Scientist: How does a nanobody grip a surface where oily and aromatic side chains lie beside charged groups and exposed backbone? The target is dihydrodipicolinate reductase from Rhodobacterales.

Target sequence: MCPKTNRFPPTVNAMSVPMALVLVMSLATPCWAQGTQNIRTRDEFLALVEGARLSTLGMVMRIRGDGSITGRAFGTPLRGTWDWSDTYFCSALRFGGRNHARNCQTVMVISHTLRMTEDEGRGLFTDFWLRR

Starting nanobody: QVQLVESGGGLVQPGGSLRLSCVDSRSISSTRYMNWYRQAPGKERELVAALYRDGFANYADSVKGRFTISRDNAKNTVYLQMRDLKPEDTAVYYCNLSESLFATNAPWGQGTQVTVSS

In silico complex, binder last:
Amino acid sequence: MCPKTNRFPPTVNAMSVPMALVLVMSLATPCWAQGTQNIRTRDEFLALVEGARLSTLGMVMRIRGDGSITGRAFGTPLRGTWDWSDTYFCSALRFGGRNHARNCQTVMVISHTLRMTEDEGRGLFTDFWLRR
Amino acid sequence: QVQLVESGGGLVQPGGSLRLSCVDSRSISSTRYMNWYRQAPGKERELVAALYRDGFANYADSVKGRFTISRDNAKNTVYLQMRDLKPEDTAVYYCNLSESLFATNAPWGQGTQVTVSS
């Protein structure tokens, strides 16, 4: 059960759980479900990335709940900060002696990868494999 | 997409040098990143060097000090000068022009083979 956020209290319902209804409800909000899932909240995002190593070509990083990022890019140390703004993951990175300015990205789960698309979804995307 | 053409690969002995070229029909003068990647047999593709539009370059630790990336905007060409080549540099080398340093969906050419062997 990926999302811990429930904006509504559970409805009072007599539909306790026949076996078929349990299966339907387990399909309601899986954060690793097949296909695609847009990540729209900070809590959803942290449930996916906290404790995971995110890797792609030439970069590996860890994203922490305190707003910090650490890792490596081109075999050199990578550091950064992030925040969640509106529905975007916004990060600023430093590696290889250069600052890479804050950019806000859409976040989507695609199969076994996390797709981050720059410029609020208008830019290019990077797919990260997650390993725990 | 066949618009990227890598060349300059070949067979060379350890310690030798090669210069790779990448010609793209798109203008490189406005491209944010001009990159070289390589893929050795049985390994994942890796980023080797990146050249920023302002002329700054980043290199993988394994090639730093031996490889130099550069460009000639008039010839619409990106170069990778490789010196002091080692057997572990054996790979197919690919260039890529992109607006994102780590973009996953960047188009790939056929690449150019570099083989370092005695």

Colleague: All the structures and outcomes here are computed, and none is confirmed by experiment. Numbering runs sequentially along each chain, without an antibody scheme. Each step is compared with the parent, the best design so far.

Scientist: What does T104->H + N105->A do in the binder's CDR3 loop?

Colleague: Both residues rest on target F125, and T104 also hydrogen-bonds with the backbone of F125 and D127. Predicted affinity falls. The variant has no reliable placement, so disruption of that backbone pairing is only a possible cause. Neither edit is kept.

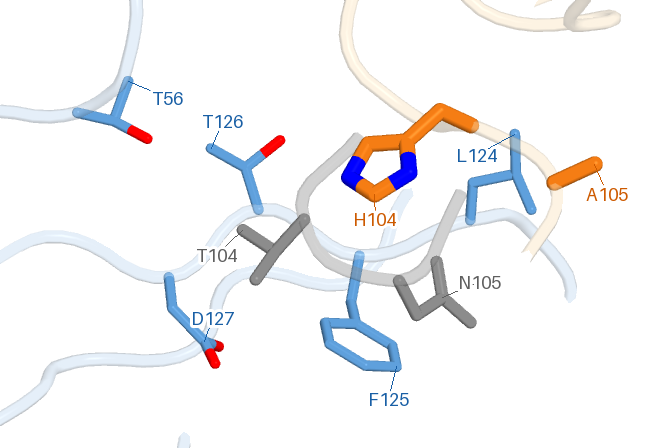
T104->H + N105->A overlaid on the parent's pose near target F125 and D127, with old side chains gray, new ones orange and target residues blue. The close-ups each come from a single predicted structure, whose polar contacts are dashed; some don't hold up in repeat predictions, and the text doesn't count them.

Scientist: And F102->A, in the same loop?

Colleague: F102 lies against target G58, M59 and F95, with a backbone hydrogen bond to T126. The variant ranks lower and is dropped. Its pose is uncertain, but alanine probably leaves empty a hydrophobic space that the ring fills.

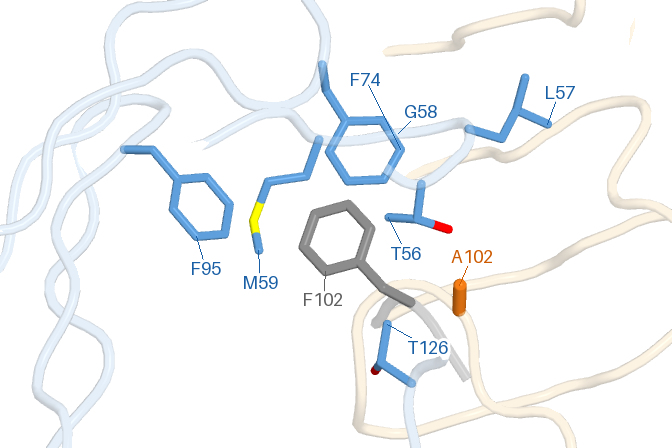
F102->A beside target G58, M59, F95 and T126.

Scientist: What about R32->K + F56->S + N58->F?

Colleague: R32 in CDR1 has no lasting contact. In CDR2, F56 leans on target R98, and N58 on target F74. Computed binding goes up, making this the parent. K32 stays free, S56 grazes R98, and F58 covers target T76, G96 and G97.

The pose shifts: binder Y37 takes over from L47 and A50 against target F74, while binder L47 pairs with F74's backbone and touches target F95. Binder Y52 loses its hydrogen bond to target H100. The new ring may favor this seating, though no edit is isolated.

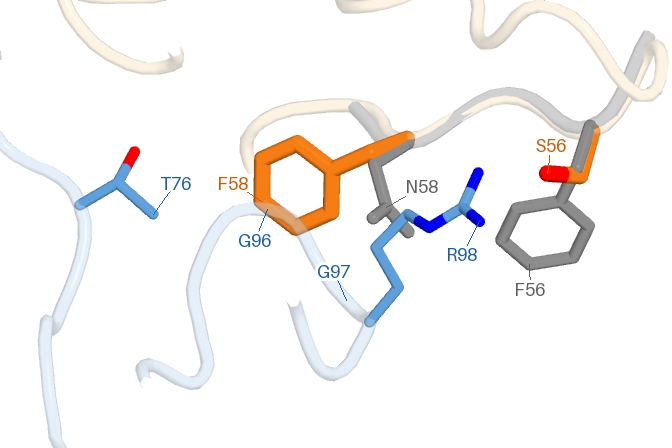
N58->F and F56->S near target T76, G96, G97 and R98, with the old binder overlaid on the new pose.

Scientist: How does Y33->S fare in CDR1?

Colleague: Y33 only brushes target H100. Predicted binding is reduced, so tyrosine stays. S33 has no steady partner, although binder T104 gains hydrogen bonds to the backbone of target F125 and D127. These contacts do not explain the loss.

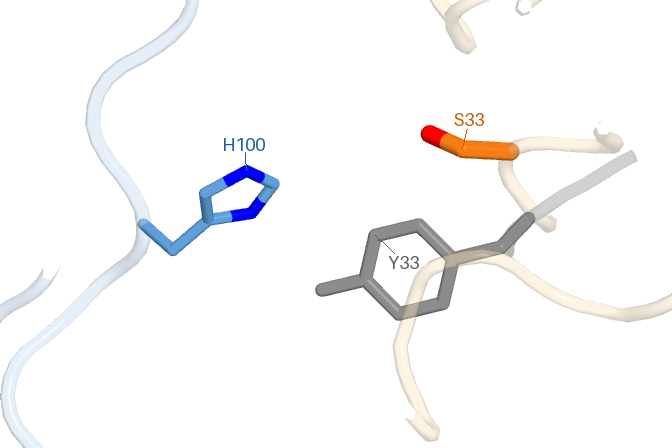
Y33->S near target H100.

Scientist: Suppose CDR3 takes S98->W?

Colleague: S98 makes glancing contact with target L124. The variant is inferior by the score and is set aside. W98 reaches target T56, M59 and F74, and the pose moves. Binder Y33 and L47 settle on F74, and Y33 also on target F95, but binder Y37 leaves F74, and L47 loses its backbone bond and F95 contact. The bulky indole may displace a better arrangement.

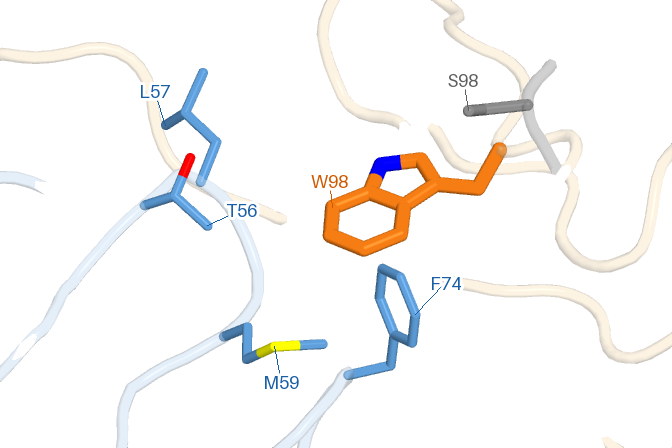
S98->W near target T56, M59 and F74, with the old binder overlaid on the new pose.

Scientist: What happens with Y52->S + L101->Q + N105->I?

Colleague: Y52 in CDR2 hydrogen-bonds to target G96's backbone and lies against R98. In CDR3, L101 meets target L93, F95 and H100, and N105 meets target F125. Predicted affinity falls sharply, and the parent stands. No dependable pose emerges. Losing a ring and putting an amide against oily residues could both cost, but the effects cannot be separated.

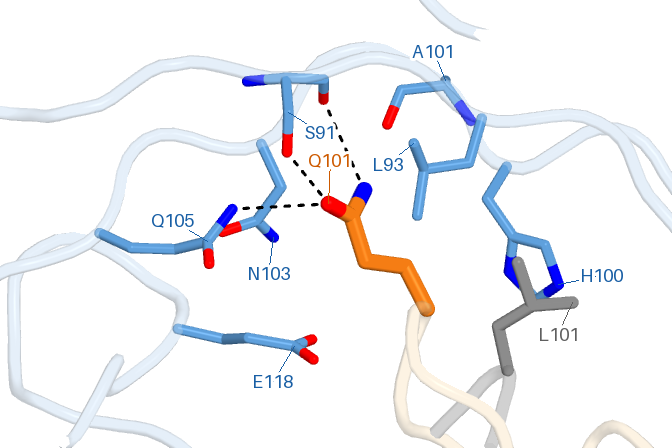
L101->Q near target L93, H100 and E118.

Scientist: And the added hydroxyl of F58->Y?

Colleague: Binder F58 sits over target T76, G96 and G97. Predicted binding is improved, and Y58 is carried forward. It touches the same residues, so the contacts offer no clear reason. Glycines leave backbone accessible to a flat ring, and a hydroxyl may suit those partly polar surroundings.

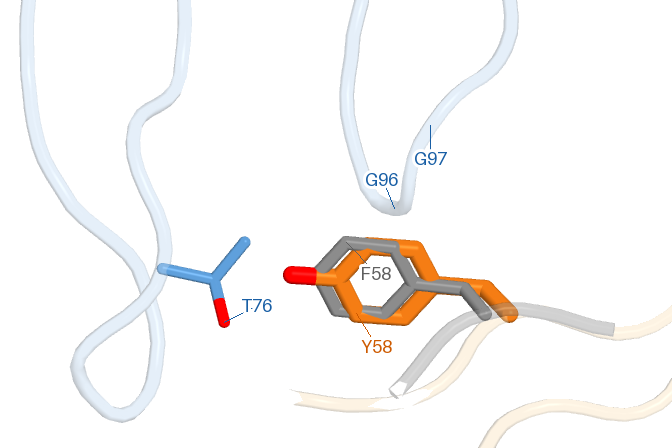
F58->Y beside target T76, G96 and G97.

Scientist: What comes of Y52->E + Y58->T?

Colleague: Y52 bonds to target G96 and contacts R98 and H100, while Y58 covers target T76 and the glycines. This design ranks far lower and is discarded. It cannot be placed with confidence. Glutamate could in principle pair with R98, but that possibility apparently cannot replace the two rings.

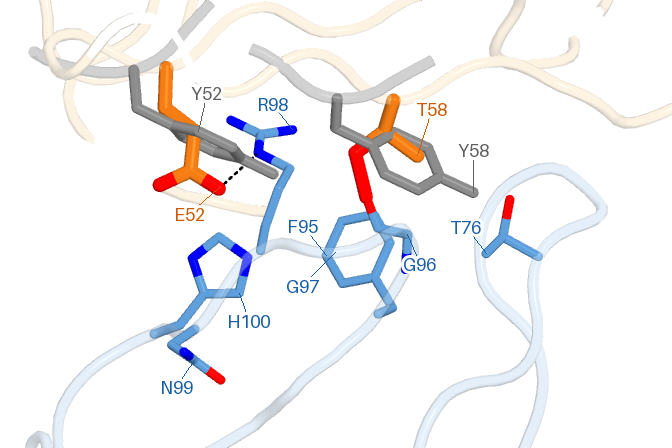
Y52->E + Y58->T near target T76, G96, G97, R98 and H100.

Scientist: How about Y58->L + S100->H + L101->S?

Colleague: Y58 lies on the target's glycines, S100 hydrogen-bonds to target E118 and touches L124, and L101 meets target L93, F95 and H100. Computed binding goes down steeply, so the parent remains. The pose is unresolved. Lost ring and hydrophobic packing is plausible, though the histidine may contribute.

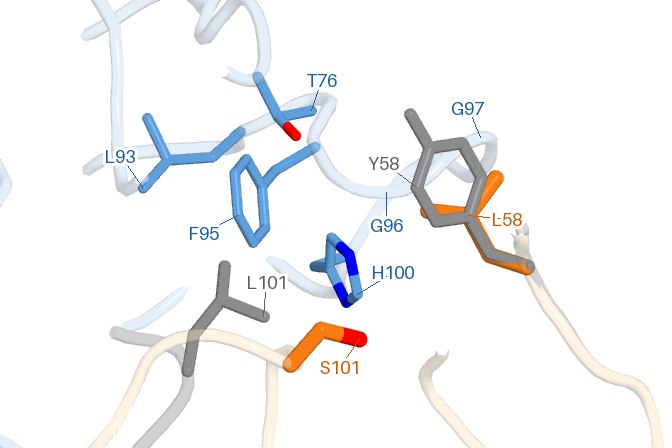
Y58->L and L101->S overlaid on the parent's pose near target L93, F95, G96 and G97.

Scientist: What does L101->V do alone?

Colleague: The leucine spans target L93, F95 and H100. Predicted binding is greatly reduced, and the edit is rejected. Valine keeps F95 and H100 but misses L93. Binder F102 trades target L78 and F95 for T126 and F128, and binder L47 also loses F95. Being hydrophobic seems insufficient here: leucine's reach and shape probably help seat the neighboring ring.

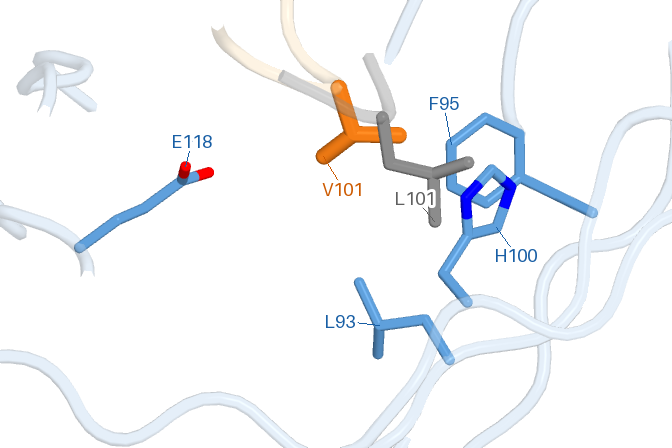
L101->V beside target L93, F95 and H100.

Scientist: And Y52->N + L101->V + F102->M?

Colleague: Y52 and L101 hold their contacts around target H100, while F102 nestles among target M59, A73, L78, L93 and F95. The combination is far inferior by the score and is not kept. It lacks a trustworthy pose. Valine is costly even alone, so the price of removing either ring is unclear.

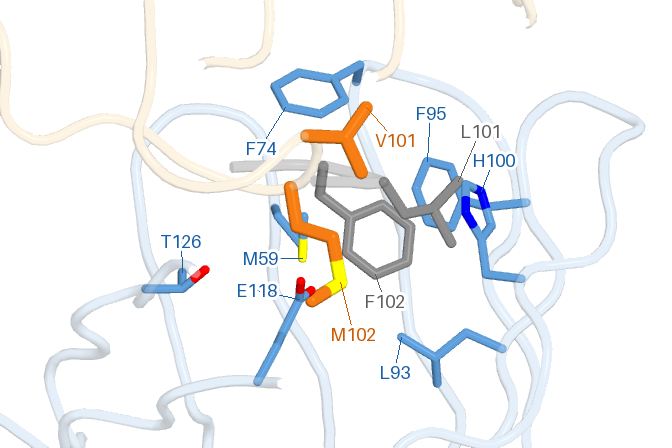
F102->M and L101->V near target M59, L93, F95 and H100.

Scientist: Where does Y52->L + Y58->S + A103->V land?

Colleague: The tyrosines cover the target's stretch around G96 and R98, and A103 in CDR3 has no stable contact. Predicted affinity falls a long way, leaving the parent in place. No convincing pose appears. Both CDR2 rings are again gone, which suggests they matter without clearing the valine.

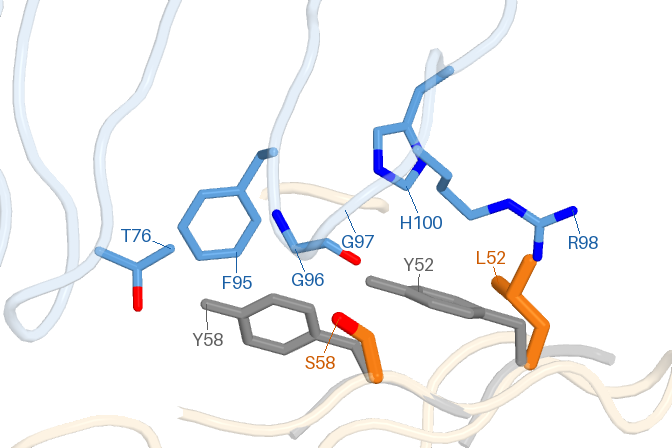
Y52->L and Y58->S overlaid on the parent's pose near target G96, G97, R98 and H100.

Scientist: What follows from Y59->M + N105->D?

Colleague: Y59 in CDR2 has no persistent contact, and N105 hydrogen-bonds to target F125's backbone. Predicted affinity rises, and this becomes the parent. Binder M59 also has no steady partner, D105 rests against target L124, and binder S100 loses its bond to target E118. The contacts do not account for the gain, and neither edit can be credited alone.

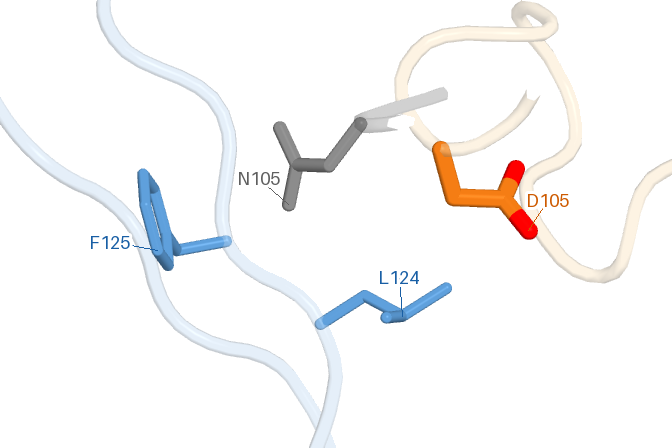
N105->D beside target L124 and F125.

Scientist: What of L101->F + F102->D?

Colleague: L101 now touches target F95 and H100, and F102 occupies the hydrophobic patch around target L78 and L93. The variant ranks far lower and is dropped. Its placement is uncertain. Burying a carboxylate there would probably be costly, and the larger residue at 101 might crowd its neighbors.

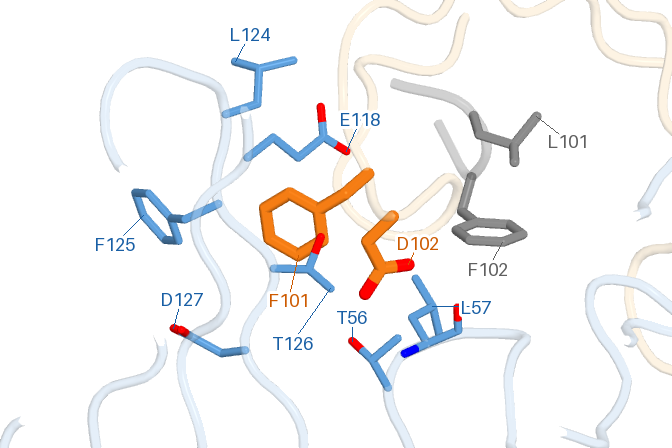
L101->F + F102->D overlaid on the parent's pose, with target T56, L57, E118 and L124.

Scientist: And D54->T + Y58->D + D105->M?

Colleague: D54 in CDR2 forms a salt bridge with target R98, Y58 covers target G96 and G97, and D105 touches target L124. Computed binding goes down heavily, so the parent is retained. The binder adopts another pose, with D58 against target W129 and salt-bridged to R131, while T54 and M105 have no steady contacts. Losing the original bridge and ring together may release CDR2 from its site.

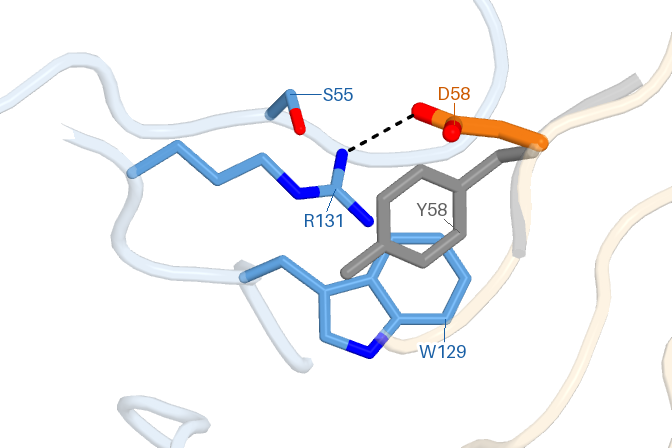
Y58->D near target W129 and R131, with the old binder overlaid on the new pose.

Scientist: Which design ranks highest overall?

Colleague: The one carrying R32->K + F56->S + N58->Y + Y59->M + N105->D. It ranks far higher than the start, and its predicted interface is moderately confident.

Final sequence: QVQLVESGGGLVQPGGSLRLSCVDSRSISSTKYMNWYRQAPGKERELVAALYRDGSAYMADSVKGRFTISRDNAKNTVYLQMRDLKPEDTAVYYCNLSESLFATDAPWGQGTQVTVSS

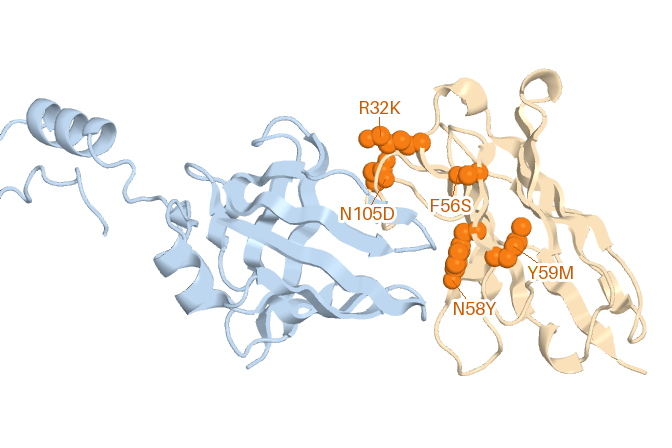
The final complex, with the target pale blue, the binder pale orange and side chains that differ from the start as orange spheres.

Scientist: So what does this target want from a binder?

Colleague: The predictions favor a hydrophobic CDR3 tip, with leucine at 101 against target F95 and H100, and phenylalanine at 102 among target M59, A73, L78, L93 and F95. In CDR2 they favor a ring at 58 over the target's glycines, tyrosine more than phenylalanine. Single edits support each of these choices.

Binder Y52 bonds to target G96, while binder D54 and S56 give target R98 polar partners, though these positions change only in combinations. In the framework, Y37 and W108 lie against target F74, and L47 pairs with its backbone. Binder D105 touches target L124, but its own contribution is unknown.

The predictions argue against shortening 101 or 102, making that tip polar, stripping the CDR2 tyrosines, or placing serine at 33 or tryptophan at 98. New contacts do not guarantee a higher rank when they displace existing ones.